# Substitutions in an antibody Fv against a DUF1883 protein

The target is a DUF1883 domain-containing protein from Lactobacillaceae.

Target sequence: MMDIPTMQSGSGDVGVEVKLQHISDVFLVDEDNFRKKQAGMEFSYFGGNYNQSPVRIIANSPVPTTWYLFVTNGEPYQYRWL

Starting Fv, numbered sequentially along its heavy (H:) and light (L:) chains: VH: QVQLTESGPGLVAPSQSLSITCTVSGFSLTSRFVHWVRQPPGKGLEWLVVIAFRGFEDYNSALKSRLSISKDNSKSQVFLKMNSLQTDDTAMYYCARNITIDYWGQGTTLTVSS VL: DIELTQSPATLSVTPGDSVSLSCRASQSEQARNHWYQQKSHESPRLLIKYAFTLQSGIPSRFSGSGSGTDFTLSINSVETEDFGMYFCQQDNSATVTFGGGTKLEIK

Predicted structure:
């Protein structure tokens, strides 16, 4: 079982920095979109595909939420919330 | 209600250092990004620096060697320091909340003059 | 670093005209586009966020459009209180860039 990196925030901007070894999708989803993603539905996210390191993703929510970080290439990575 | 208020020295001689304080209310510095932005008289906006709520800092690359930012969460204060002032650093200095800036302070004027 | 080019530098119009202000970015990766109004002797005010979203309290005659590197602020039927400076902003990886501004003035 993998733990997904999370951050609880109020409304407004959050940020994460990710250090990659190789190309990967890197993205954040809020609580609502996390549920959509896990249900196989279309979802909204912040981020994309990156072949440089470090990667910084800035996300925004109009309401308090939990943010979930996904790094999809299956390799070790380092991260910090900004 | 959210408020940001800048305070600074007003007039400073060339080659000296600037120290400006942004005092915030209505929100916590542990949950928001804060920026410094300046505007020379009659000119546009120039972003200087950001401090994130967990302490990440990033700087305007052209000014990085002269700038520093810090904060005291318990006092609700953000501090800007700028070294080696010259006359073209004369500007209105604003602090501002979030990256999509939703609140601006009213600004404090810095004049750099002999 | 992102560079933002706003055009025109000055736009002279009569109240009632409809206008568009341009903002062009040197790159689009992760950029998020926002628009601010600044009247004389005031702090800037957020008008449009995320290229399209009207900030609460802003009149519906303002709208934003664009994608990639090209963004537009439109004012349908300019009113006398709309004269002033308009700045575009983009943020990328927590850094912020402002355009040089467009002055909207009465003809």
């Amino acid at each position: 079982m993998m733990d997904i990196p999370t951050m609880q925030s109020g409304s407004g901007d959050v940020g994460v920095e990710v250090k990659l070894q190789h190309i990967s999708d890197v993205f954040l989803v809020d609580e609502d979109n996390f549920r959509k993603k896990q249900a196989g539905m279309e979802f909204s996210y912040f981020g994309g595909n990156y072949n440089q390191s470090p990667v910084r993703i800035i996300a925004n929510s109009p309401v308090p939420t939990t943010w979930y970080l996904f790094v999809t290439n299956g390799e070790p990575y380092q991260y910090r919330w900004l | 209600q959210v408020q940001l208020t800048e305070s600074g020295p007003g007039l400073v001689a060339p080659s000296q250092s600037l120290s400006i304080t942004c005092t915030v209310s209505g929100f916590s510095l542990t949950s928001r990004f804060v920026h410094w932005v300046r505007q020379p008289p009659g000119k546009g906006l120039e972003w200087l620096v950001v401090i994130a709520f967990r302490g990440f800092e990033d700087y305007n690359s052209a000014l990085k060697s002269r700038l520093s930012i810090s904060k005291d969460n318990s006092k609700s204060q953000v501090f800007l320091k700028m070294n080696s002032l010259q006359t073209d650093d004369t500007a209105m200095y604003y602090c501002a909340r979030n990256i999509t800036i939703d609140y601006w302070g009213q600004g404090t004027t810095l004049t750099v003059s002999s | 670093d992102i560079e933002l080019t706003q055009s025109p530098a000055t736009l002279s119009v009569t109240p009632g005209d409809s206008v568009s202000l341009s903002c062009r970015a040197s790159q689009s990766e992760q950029a998020r586009n926002h628009w601010y109004q600044q009247k004389s002797h005031e702090s800037p005010r957020l008008l449009i966020k995320y290229a399209f979203t009207l900030q609460s309290g802003i009149p519906s005659r303002f709208s934003g459009s664009g994608s990639g590197t090209d963004f537009t602020l439109s004012i349908n039927s300019v009113e006398t209180e709309d004269f002033g400076m308009y700045f575009c902003q983009q943020d990328n990886s927590a850094t912020v860039t402002f355009g040089g501004g467009t002055k909207l003035e009465i003809k």

Every structure and binding outcome here is computed, not measured.

## Serine in place of H:Asn98

H:Asn98, in CDR-H3, only grazes the target's Asp13 (target residues carry no prefix). What does serine in its place do to target engagement?

Engagement is predicted to be far stronger, and this variant becomes the parent sequence, the basis for further substitutions. H:Ser98 hydrogen-bonds to Asp13, as the backbones of H:Ser31 and H:Phe33 now do, although some contacts with Ser11 and Val14 are lost. The small hydroxyl side chain may let Asp13 settle among the heavy-chain loops.

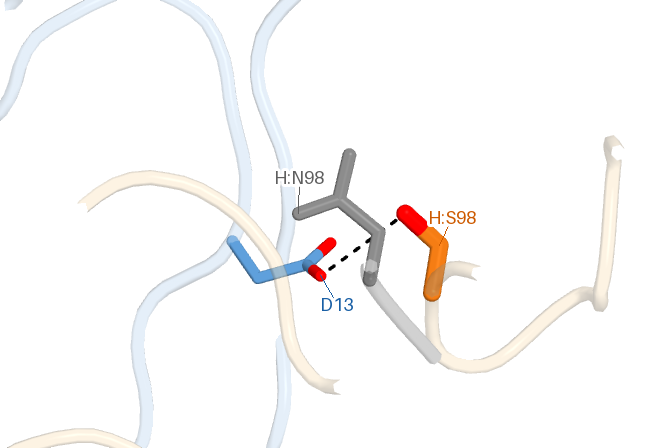
Serine (orange) in place of H:Asn98 (gray), with the target's Asp13 (blue). Here and below, any dashes link polar atoms that lie close in one sampled model; the discussion ignores those that don't recur across predictions.

## Threonine in place of H:Ile99

Next along CDR-H3, H:Ile99 rests against Ile58 on a target strand. With threonine here, would the binder hold on more firmly?

Yes, the prediction is a firmer hold, and threonine joins the parent sequence. It only brushes Ile58, so the contacts do not explain the gain.

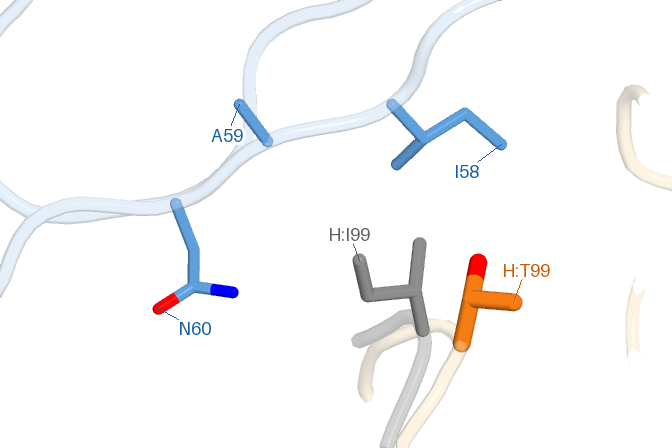
Threonine in place of H:Ile99, with Ile58, Ala59 and Asn60.

## Serine in place of H:Asp58, arginine in place of H:Thr99

H:Asp58, in CDR-H2, forms a salt bridge with Arg56, while H:Thr99 skims Ile58. Say we put in serine and arginine, respectively. Gain, loss, or no real change in binding?

A large predicted loss, so the parent sequence stays. H:Ser58 makes no steady contact, and H:Arg99 lies against Asp13 and Ile58. The pose shifts, and Asp13 gains a hydrogen bond from H:His35 but loses those from the H:Ser31 and H:Phe33 backbones. The missing salt bridge, the bulky arginine or both could be responsible.

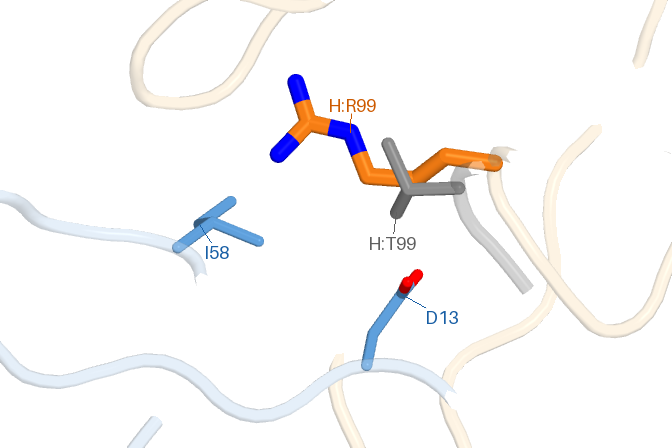
Arginine in place of H:Thr99, with Asp13 and Ile58, the old binder overlaid on the new pose.

## Asparagine in place of H:Arg54, glutamine in place of L:Ser93

H:Arg54, in CDR-H2, lies against Met7, Trp81 and Leu82, and L:Ser93, in CDR-L3, hardly reaches Arg56. How does engagement respond to asparagine at the first site and glutamine at the second?

It is predicted to be far weaker, and neither is kept. H:Asn54 retains Leu82 and hydrogen-bonds to the Trp81 backbone, but loses the packing with Met7 and Trp81. L:Gln93 meets Val55 and Arg56, bonding to the latter's backbone. Losing arginine's long reach over nonpolar residues is a plausible cause, though the two effects cannot be separated.

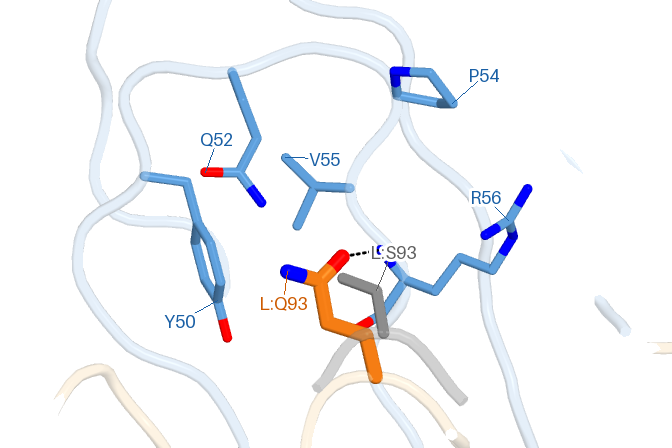
Glutamine in place of L:Ser93, with Tyr50, Val55 and Arg56.

## Leucine in place of H:Phe56

The ring of H:Phe56, in CDR-H2, sits against Arg56 and Leu82. Would leucine give a firmer grip?

No, the expected grip is much weaker, and phenylalanine stays. The variant cannot be placed reliably on the target, so its contacts are unknown. A flat ring may suit arginine's planar end better than a branched side chain does.

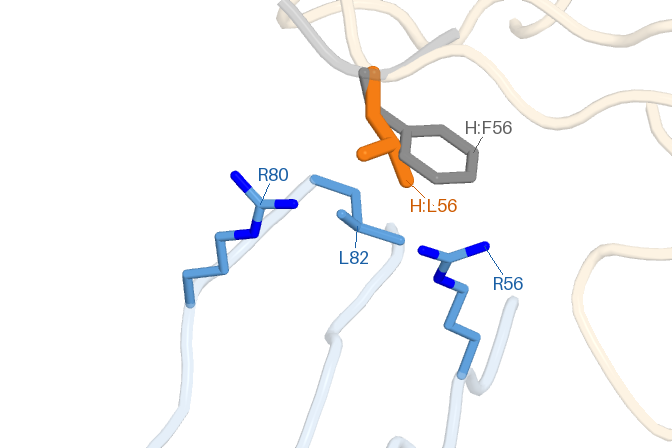
Leucine in place of H:Phe56, with Arg56, Arg80 and Leu82.

## Glutamate in place of L:Gln30

L:Gln30, in CDR-L1, touches Gly48 and Tyr50 and hydrogen-bonds to the Asn49 backbone. Suppose it becomes glutamate. Does binding rise, fall or stay level?

Predicted binding stays about level, and glutamine remains. Glutamate keeps the Asn49 bond and lies against Gly47 and Gly48, suggesting that this spot tolerates a negative charge of similar shape.

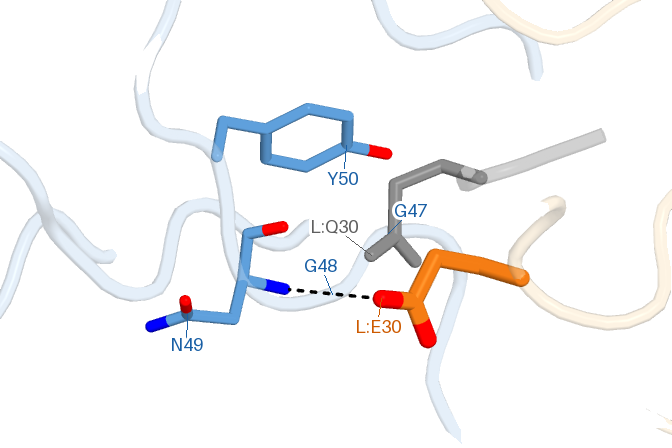
Glutamate in place of L:Gln30, with Gly47, Gly48, Asn49 and Tyr50.

## Tryptophan in place of L:Ser93

L:Ser93 makes only glancing contact with Arg56. What follows for engagement if tryptophan replaces it?

Little change is predicted, so serine stays. Tryptophan spreads over Tyr50, Gln52, Val55 and Arg56, and its backbone bonds to Arg56, all without evident benefit. This tolerance hints that the earlier paired loss owes more to removing H:Arg54.

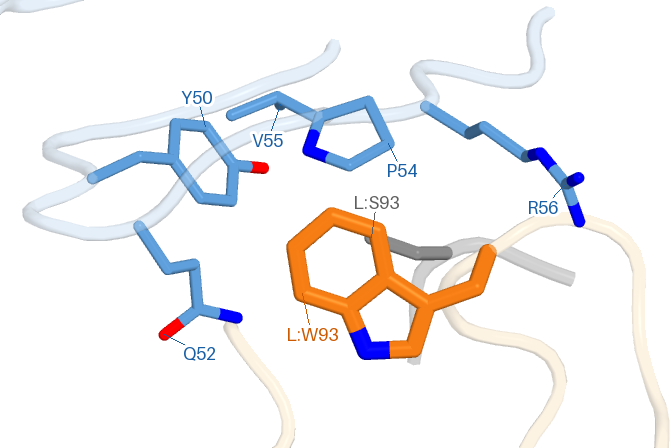
Tryptophan in place of L:Ser93, with Tyr50, Gln52, Val55 and Arg56.

## Asparagine in place of H:Phe53, glutamate in place of H:Asp58

In CDR-H2, H:Phe53 leans on Asp13 and Leu82, and H:Asp58 pairs with Arg56. Would asparagine and glutamate, respectively, hold the target more tightly?

Yes, the modelled hold is tighter, and both enter the parent sequence. H:Asn53 hydrogen-bonds to the Asp13 backbone, and H:Glu58 preserves the salt bridge. Nearby, H:Arg32 gains a bond to Ser11, H:Phe33 meets Val14, and H:Ala52 meets Leu82. An amide may suit Asp13 better than a ring, and the longer acid may reach Arg56 more easily, but neither can be credited alone.

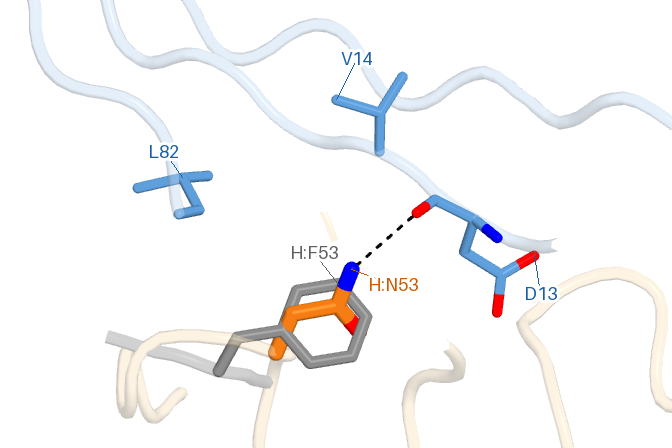
Asparagine in place of H:Phe53, with Asp13, Val14 and Leu82.

## Tyrosine in place of H:Arg32

H:Arg32, in CDR-H1, hydrogen-bonds to Ser11 and touches Gly12. Say we introduce tyrosine. Gain, loss, or neither?

Neither, by the prediction, and arginine stays. Tyrosine covers Ser11 and Gly12, and this packing may offset the lost hydrogen bond.

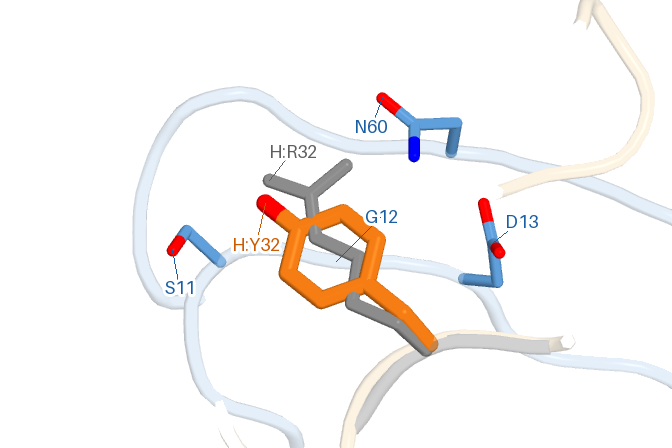
Tyrosine in place of H:Arg32, with Ser11, Gly12 and Asp13.

## Alanine in place of H:Glu57

H:Glu57, in CDR-H2, has no lasting contact with the target. How does alanine here affect engagement?

Computed engagement is about the same, and glutamate is retained. Alanine makes no steady contact either, which probably explains the indifference, although H:Arg54 loses touch with Met7.

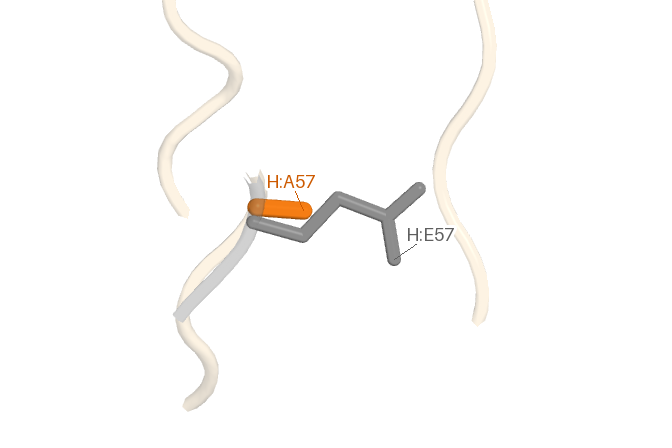
Alanine in place of H:Glu57, with no target residue near enough to draw.

## Asparagine in place of L:Arg32

L:Arg32, in CDR-L1, hydrogen-bonds to the backbone of the target's Ile58. Would the binder cling more firmly with asparagine?

No, it is expected to hold about as before, and the parent sequence stands. Asparagine has no stable target contact, so the arginine's bond appears dispensable.

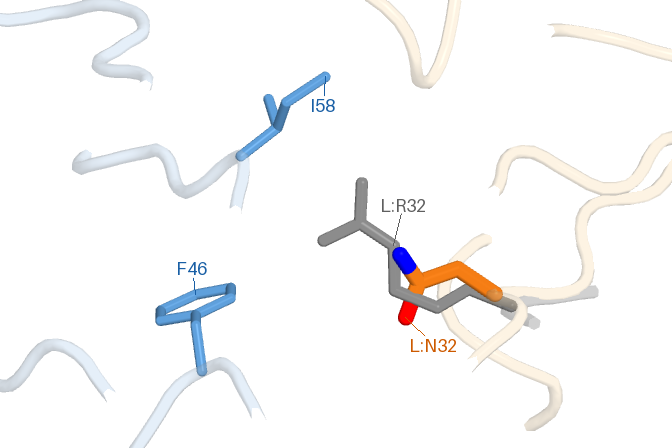
Asparagine in place of L:Arg32, with Phe46 and Ile58.

## Asparagine in place of H:Ser31

H:Ser31, in CDR-H1, shares a backbone-to-backbone hydrogen bond with Asp13. Suppose we substitute asparagine. Is binding better, worse or much the same?

Predicted binding is much the same, and serine stays. The bond survives, presumably because it needs no side-chain atoms.

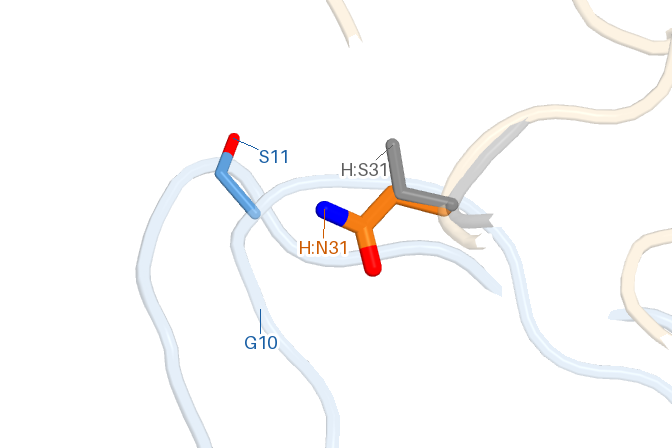
Asparagine in place of H:Ser31, with Gly10 and Ser11.

## Leucine in place of H:Phe56, alongside H:Asn53 and H:Glu58

H:Phe56 still rests on Arg56 and Leu82, but its loop now carries two substitutions. What does leucine do to engagement in this setting?

Predicted engagement weakens, and phenylalanine is kept. Leucine reaches the same two residues, and H:Glu58 and L:Ala94 gain packing, but H:Arg54 loses its backbone bond with Leu82 and L:Gln30 leaves Tyr50. Losses in both settings suggest that the ring offers a fit that leucine cannot match.

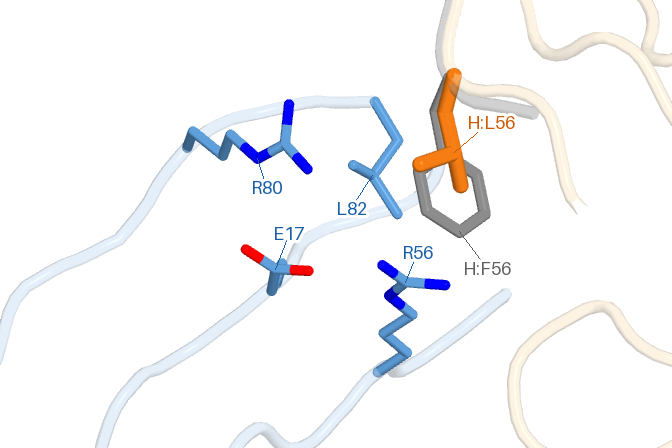
Leucine in place of H:Phe56, with Glu17, Arg56, Arg80 and Leu82.

## Asparagine in place of H:Arg54, tyrosine in place of L:Ala94

H:Arg54 spans Met7, Trp81 and Leu82, bonding backbone to backbone with Leu82, while L:Ala94, in CDR-L3, just grazes Ile58. Would asparagine and tyrosine, respectively, strengthen the hold?

No, the computed hold is far weaker, and both are dropped. H:Asn54 keeps only its packing with Leu82, while L:Tyr94 contacts Arg56, Ile58 and Leu82. Both variants with H:Asn54 fare badly, which points to a need for arginine, though neither isolates it and tyrosine's bulk may contribute.

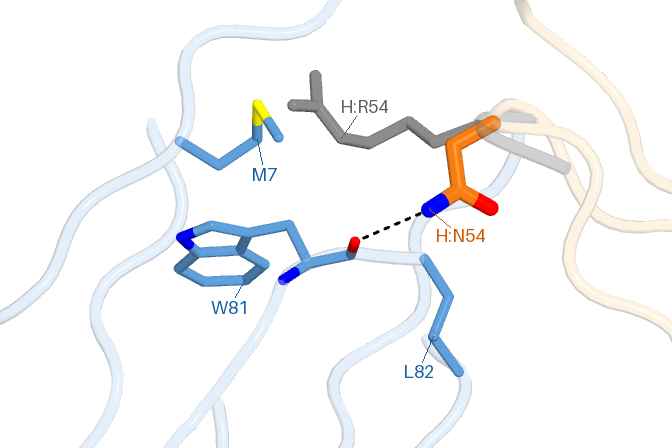
Asparagine in place of H:Arg54, with Met7, Trp81 and Leu82.

## Methionine in place of L:Tyr50

L:Tyr50, in CDR-L2, hydrogen-bonds to Asn60. Say methionine takes over. Gain, loss, or no real change?

No real change is predicted, and tyrosine remains. Methionine finds no steady partner, implying that the Asn60 bond contributes little.

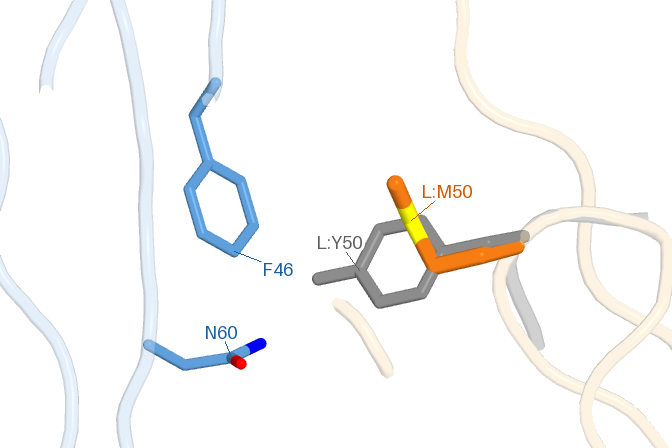
Methionine in place of L:Tyr50, with Phe46 and Asn60.

## Tryptophan in place of H:Phe33

H:Phe33, in CDR-H1, nestles against Asp13, Val14 and Ile58, and its backbone bonds to Asp13. What would tryptophan mean for engagement?

Modelled engagement is about equal, so phenylalanine stays. Tryptophan keeps the Asp13 and Ile58 contacts and trades Val14 for Gly15 and Leu82, while H:Arg32 exchanges its Ser11 bond for a salt bridge with Asp13. Either aromatic ring seems to fill this space adequately.

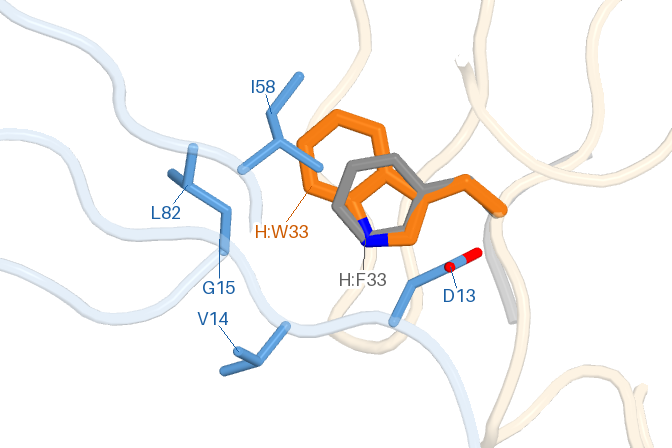
Tryptophan in place of H:Phe33, with Asp13, Val14, Gly15, Ile58 and Leu82.

## What this target wants from a binder

The best design carries H:Asn53, H:Glu58, H:Ser98 and H:Thr99. It has a confidently modelled interface and is predicted to bind far better than the starting Fv.

Final sequence: VH: QVQLTESGPGLVAPSQSLSITCTVSGFSLTSRFVHWVRQPPGKGLEWLVVIANRGFEEYNSALKSRLSISKDNSKSQVFLKMNSLQTDDTAMYYCARSTTIDYWGQGTTLTVSS VL: DIELTQSPATLSVTPGDSVSLSCRASQSEQARNHWYQQKSHESPRLLIKYAFTLQSGIPSRFSGSGSGTDFTLSINSVETEDFGMYFCQQDNSATVTFGGGTKLEIK

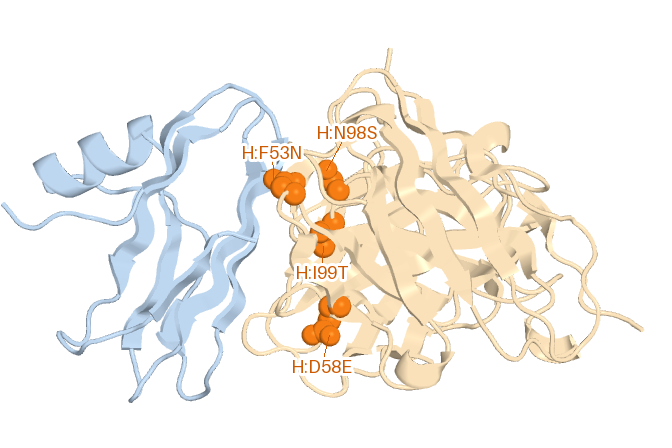
The final complex, with the target pale blue, the binder pale orange and the substituted side chains as orange spheres.

The predictions favor surrounding Asp13 with hydrogen bonds, from a small hydroxyl side chain at H:98 and the backbones of H:31 and H:33. Threonine is preferred to isoleucine at H:99, and an amide at H:53 is favored together with glutamate at H:58.

Around Arg56 and the target's C-terminus, they favor an aromatic ring at H:56. Less certainly, since the evidence comes from paired substitutions, they favor an acid at H:58 and a long arginine at H:54 lying across Trp81 and Leu82.

They argue against leucine at H:56, against serine at H:58 combined with arginine at H:99, and probably against asparagine at H:54. The single substitutions tried in CDR-H1, at H:57 and in the light chain leave predicted binding about level, even when they add contacts.